User: What chemical problem does this site on the bacterial thiosulfate sulfurtransferase GlpE pose for an 85-residue minibinder?

Target: MSTFKHLSVDQAQQLLQDDNCQIVDIRDQQSYSLNHIEGATHLHNENVAGFVDAADKNAPLIVYCYHGNSSQGAAQYFANQGFAEVYSMDGGFEQWRQLYPSVSDN

Starting binder: SKEEERLAKVRDAARRFDALAERAVKGVEGENYADMRQAVKEILALFFAYLPIFRPAEEASFPIQIFSLLDYIEKVKDENRRARQ

Backbone model:
Amino acid sequence: MSTFKHLSVDQAQQLLQDDNCQIVDIRDQQSYSLNHIEGATHLHNENVAGFVDAADKNAPLIVYCYHGNSSQGAAQYFANQGFAEVYSMDGGFEQWRQLYPSVSDN
Amino acid sequence: SKEEERLAKVRDAARRFDALAERAVKGVEGENYADMRQAVKEILALFFAYLPIFRPAEEASFPIQIFSLLDYIEKVKDENRRARQ
């Protein structure tokens, strides 16, 4: 049984340079639309099951939220769903946006 | 059939979750934190009551929805705190 791992914002930035790294944002739609990490899939109640069914479970998965608290529980649930390498990003999007660029849906 | 009965229960859980999530959101947005906490407590009780009938996809989906709600609540509490400055 796998468990999630912690990942700093700096480590996340470095890991995302790998083409196979997946990243998901579990924040609310408004927060995601306003500003999010480039390449992040917004997960919500309508697409979570589809994401789990379709995703490459052997590729690394980064989960982030607002501060890095709720994403830990979310990351563990993805690990329980068979994702072999799951990370929760410490500091969340609030720390990311202080250090690295982000994108908007606008 | 038994699968039809299971799916009806899953739909019932989803309806109850949505109503409780709405209560939690209204509670935190209105700074009625007692209502918000009670709704969250009921959501957790609902999840564990229905857990035995979930298939893996539902088992993943509901916890993610719960964690997303908790993240939103934290965001709104931060916003409420800053507004009191």

Reply: The binder's third helix must suit both a largely nonpolar patch, around target Val48, Ala74 and Tyr77, and more polar loops carrying target Asp28, Tyr66 and His67. All structures and binding effects here are computed, not measured. Each mutant is compared with the reference, the best design so far.

User: Does editing binder Leu70 to Ser make the association less stable?

Reply: Yes, it is predicted to be far less stable. Leu70 only grazes target Ser70, yet the mutant has no reliable docked position. Contacts don't explain this; leucine may support the binder's own fold.

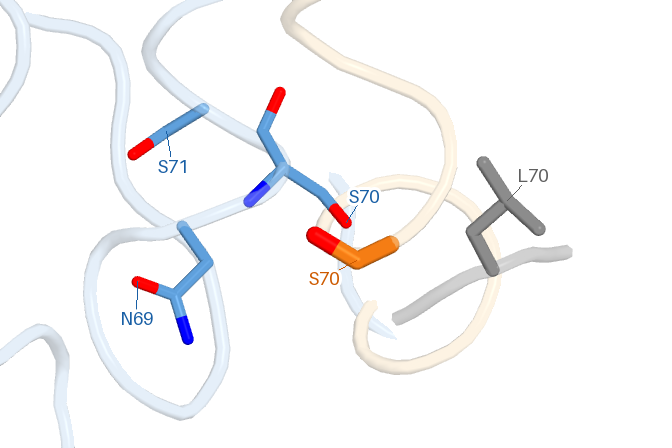
Leu70 to Ser, overlaid on the earlier pose, with the old side chain gray, the new orange, and target Asn69, Ser70 and Ser71 blue. Only one of the repeated predictions is pictured each time, with dashes for its possible hydrogen bonds; a bond that most other predictions lack is treated as absent in the text.

User: Is Gln65 to Arg favourable for binding?

Reply: It is predicted to be neutral. Both side chains rest against target Asn45, and arginine adds a hydrogen bond there without evident benefit. Gln65 stays.

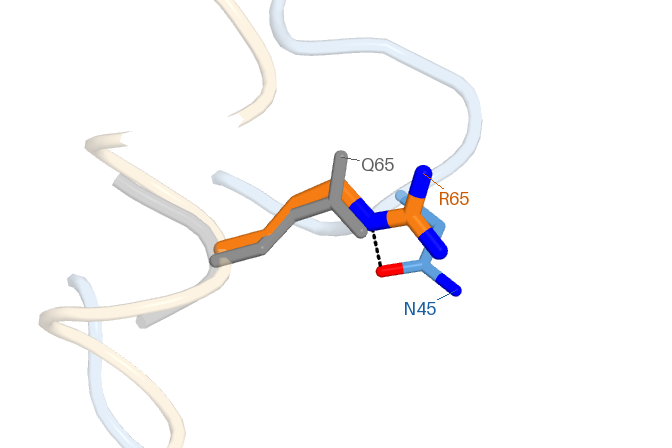
Gln65 to Arg beside target Asn45.

User: Is Arg55 to Thr an upgrade or a downgrade?

Reply: A predicted downgrade. Neither residue at this loop position keeps contact with the target, and binder Ala60 even gains packing on target Tyr77, so the contacts leave the loss unexplained.

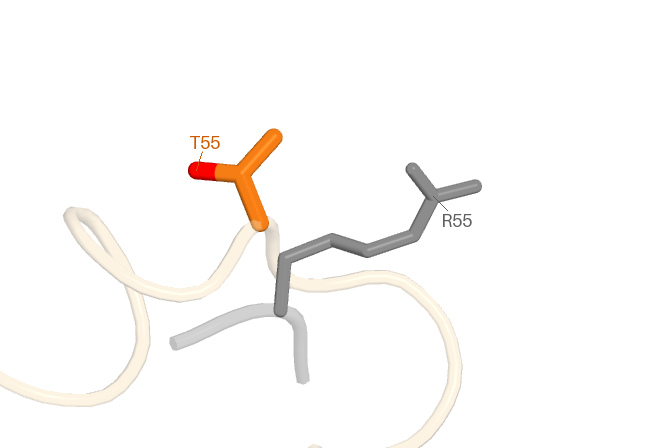
Arg55 to Thr, with no target residue close enough to draw.

User: Do Ala60 to Phe and Asp71 to Glu together hurt binding?

Reply: Yes, severely, in the prediction. In the reference, Ala60 brushes target Val48 and Val52, while Asp71 packs against target Cys65 and Tyr66 and hydrogen-bonds to the latter's backbone. The mutant finds no dependable pose. Either enlargement could spoil the fit.

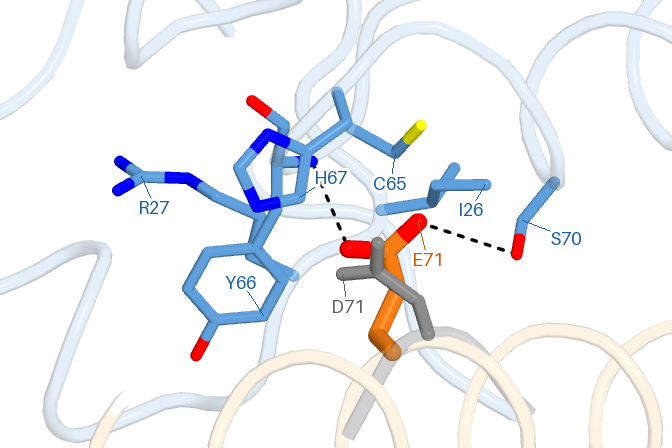
Asp71 to Glu near target Cys65, Tyr66 and Ser70.

User: Does Ala57 to Pro raise binding?

Reply: It does in the model, and this mutant becomes the reference. Both residues only skim target Ala49, so contacts don't explain the gain. Proline may steady the start of the third helix by restricting its backbone.

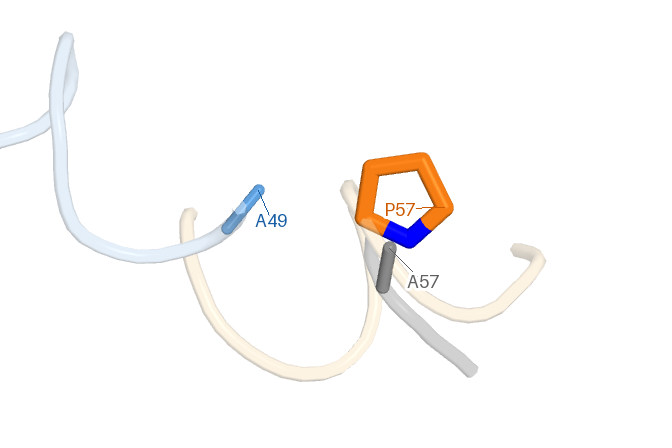
Ala57 to Pro beside target Ala49.

User: Does Glu74 to Ala destabilize the association?

Reply: Yes, the computed association is much less stable. Glu74 lies against target His67 and Asn69 and hydrogen-bonds to Asn69, whereas alanine scarcely reaches His67. Binder Asp78 gains packing on that histidine, but apparently cannot make up for the missing polar group.

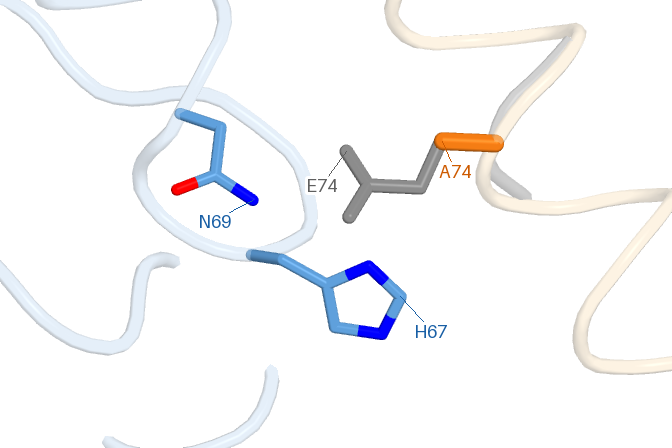
Glu74 to Ala near target His67 and Asn69.

User: Is Asp71 to Ile a favourable change?

Reply: No, it is predicted to be highly unfavourable, leaving no credible pose. Isoleucine's branched, nonpolar side chain cannot hydrogen-bond to the backbone of target Tyr66. Here position 71 changes alone, suggesting that the short carboxylate matters.

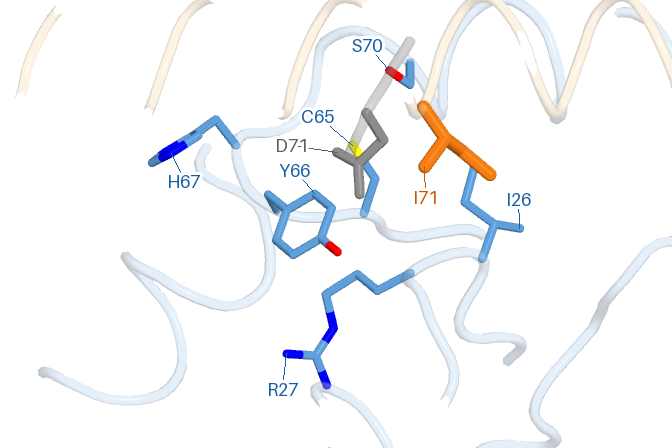
Asp71 to Ile near target Cys65, Tyr66 and Ser70.

User: Is Glu59 to Tyr with Tyr72 to Trp an upgrade or a downgrade?

Reply: A large predicted downgrade. Glu59's faint contacts with target Tyr77 and Gln81 disappear, while Trp72 sits on target Asp28 as tyrosine does. Binder Phe67 gains contact with target Ser70. These small shifts neither explain the drop nor single out an edit.

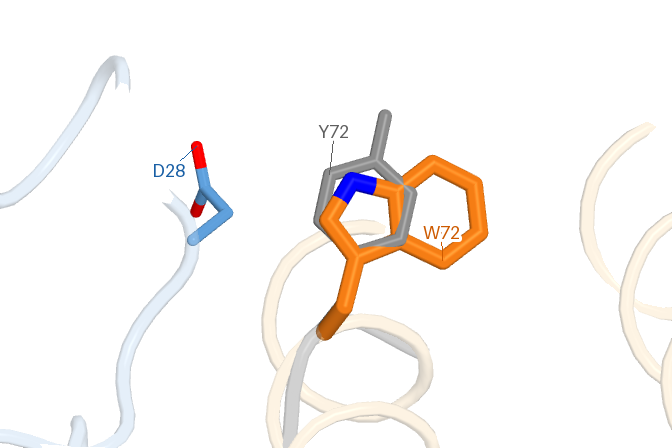
Tyr72 to Trp beside target Asp28.

User: Does Asp78 to Leu hurt binding?

Reply: Yes, modelled binding suffers greatly. Asp78 rests on target Tyr66, whereas leucine rests on target His67. Nonpolar contact seems a poor substitute for a carboxylate beside these polar rings.

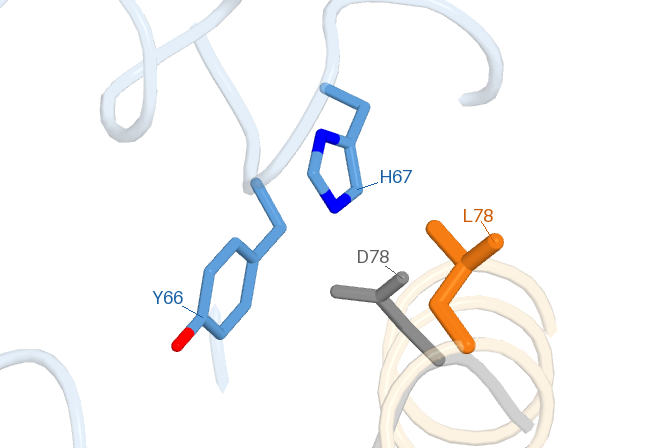
Asp78 to Leu near target Tyr66 and His67.

User: Do Ile64 to Leu and Glu74 to Asp together raise binding?

Reply: They do in the prediction, and both enter the reference. Ile64 touches target Val48, Ala74 and Phe78; leucine, branching farther from the backbone, keeps Val48 and shifts to target Ile26, Leu43 and His44. The shorter acid at 74 hydrogen-bonds to target His67 instead of Asn69. Binder Asp78 gains a hydrogen bond to target Tyr66, while binder Asp71 loses its backbone bond to target Ser70. Neither edit can take sole credit.

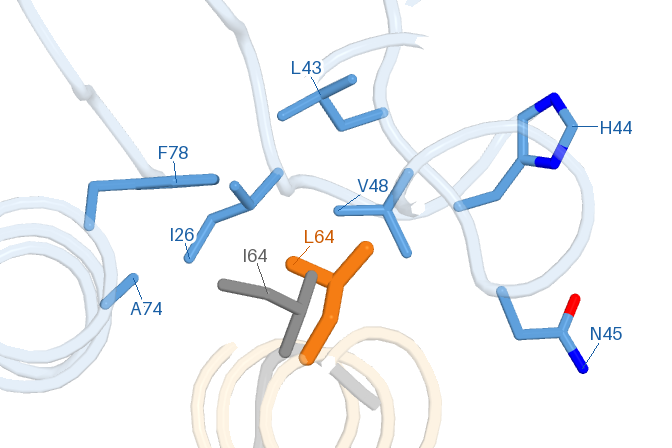
Ile64 to Leu among target Ile26, Leu43, His44, Val48, Ala74 and Phe78.

User: Does Ser61 to Ala with Phe67 to Trp make the association less stable?

Reply: Yes, predicted stability falls. Position 61 still touches target Asn45. Tryptophan keeps phenylalanine's contacts with target Ser70, Gly73 and Ala74 and reaches target Tyr77, which binder Pro63 no longer packs against. The larger ring may crowd its neighbour, though losing serine's hydroxyl could also matter.

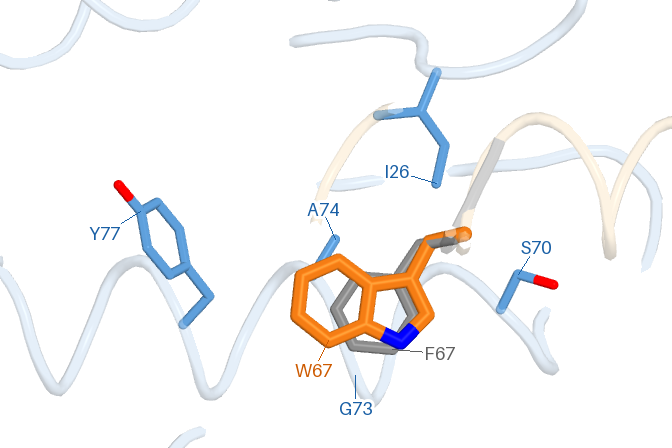
Phe67 to Trp near target Gly73, Ala74 and Tyr77.

User: Is Pro63 to Val favourable for binding?

Reply: Yes, it is predicted to be favourable, and becomes the reference. Valine packs on target Tyr77 as proline does, but binder Glu59 and Ala60 now join it, with Ala60 leaving target Ala49. Binder Ser61 gains a hydrogen bond to target Asn45's backbone. Removing proline from within the helix may let this stretch settle better.

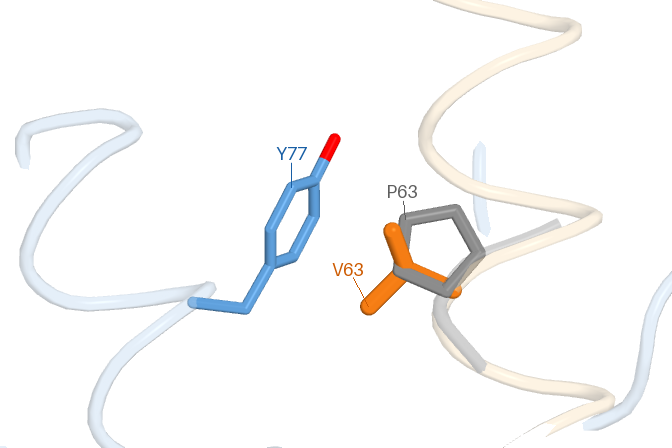
Pro63 to Val beside target Tyr77.

User: Is Leu64 to Tyr an upgrade or a downgrade?

Reply: A computed downgrade. Tyrosine keeps leucine's partners, adds target Asn45 and hydrogen-bonds to target Leu43's backbone. Binder Gln65 and Asp71 also gain hydrogen bonds, but Ser61 loses its own. Despite the added contacts, the ring may be too bulky or polar for this pocket.

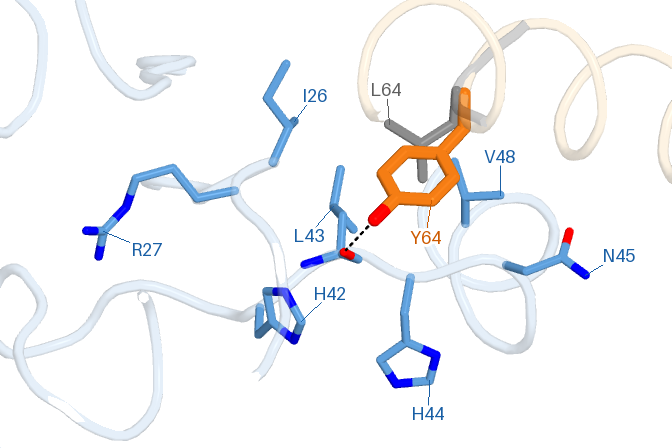
Leu64 to Tyr among target Ile26, Leu43, His44, Asn45 and Val48.

User: Does Asp74 to Tyr hurt binding?

Reply: Yes, it is expected to hurt badly. Aspartate's hydrogen bond to target His67 goes, and tyrosine finds no lasting partner. Binder Asp78 also loses target Tyr66, and binder Phe67 loses target Ala74. Together with the alanine mutant, this suggests that position 74 needs an acid.

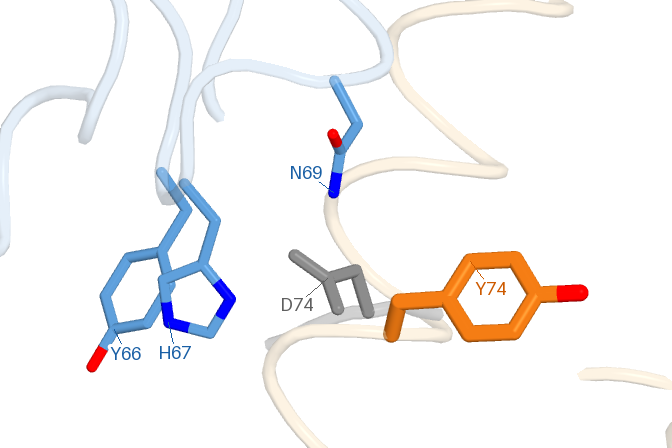
Asp74 to Tyr near target Tyr66, His67 and Asn69.

User: Does Phe67 to Met raise binding?

Reply: It doesn't; predicted binding is flat. Methionine covers the same target residues, Ser70, Gly73 and Ala74, and the backbone hydrogen bond to Ser70 persists. This surface seems not to require an aromatic ring. Phe67 stays.

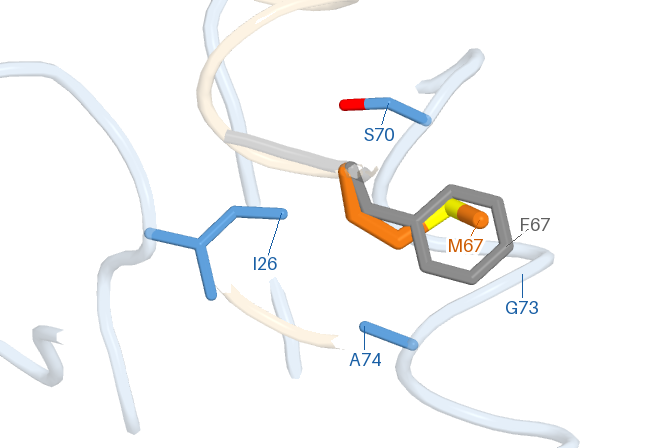
Phe67 to Met near target Ser70, Gly73 and Ala74.

User: Does Glu59 to Lys make the association less stable?

Reply: No, computed stability is about the same. Glu59 packs against and hydrogen-bonds to target Tyr77. Lysine hardly touches it, and binder Ala60's backbone bond to it also goes, so these interactions seem dispensable. Glu59 stays.

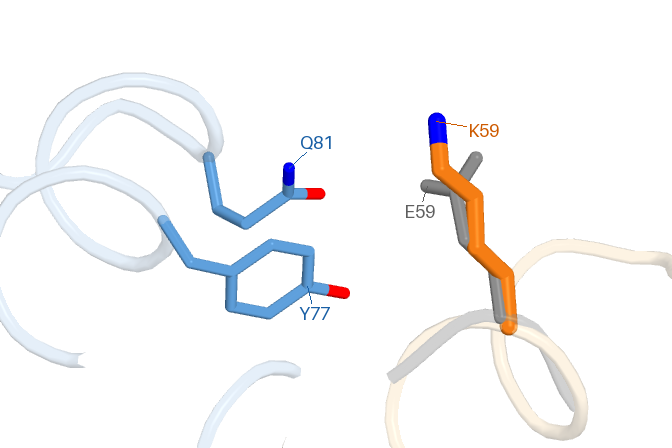
Glu59 to Lys near target Tyr77 and Gln81.

User: Which design is best overall, and what does this target want?

Reply: The best carries Ala57 to Pro, Pro63 to Val, Ile64 to Leu and Glu74 to Asp. It is predicted to bind far better than the start, with a confidently modelled interface.

Final binder: SKEEERLAKVRDAARRFDALAERAVKGVEGENYADMRQAVKEILALFFAYLPIFRPPEEASFVLQIFSLLDYIDKVKDENRRARQ

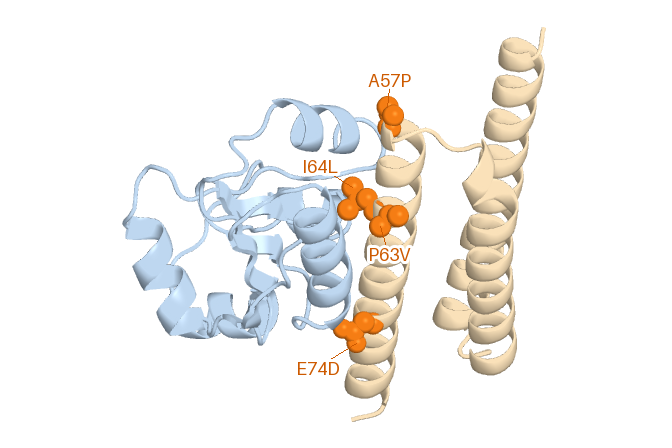
The final complex, with the target pale blue, the binder pale orange and side chains that differ from the start as orange spheres.

On the nonpolar side, the predictions favor moderately sized binder residues: Val63 against target Tyr77, Leu64 against target Ile26, Leu43 and Val48, and Phe or Met at 67 over target Gly73 and Ala74. On the polar side, they favor acids at binder positions 71, 74 and 78, facing target Tyr66 and His67. Binder Lys75 and Arg82 form salt bridges with target Asp28 and Glu94, though neither is tested by an edit.

The predictions also favor binder Pro57, Leu70 and Arg55 despite little or no target contact, while positions 59 and 65 tolerate the basic residues tried. They argue against proline at 63, tyrosine at 64, and replacing the acids at 71, 74 or 78 with nonpolar or aromatic side chains.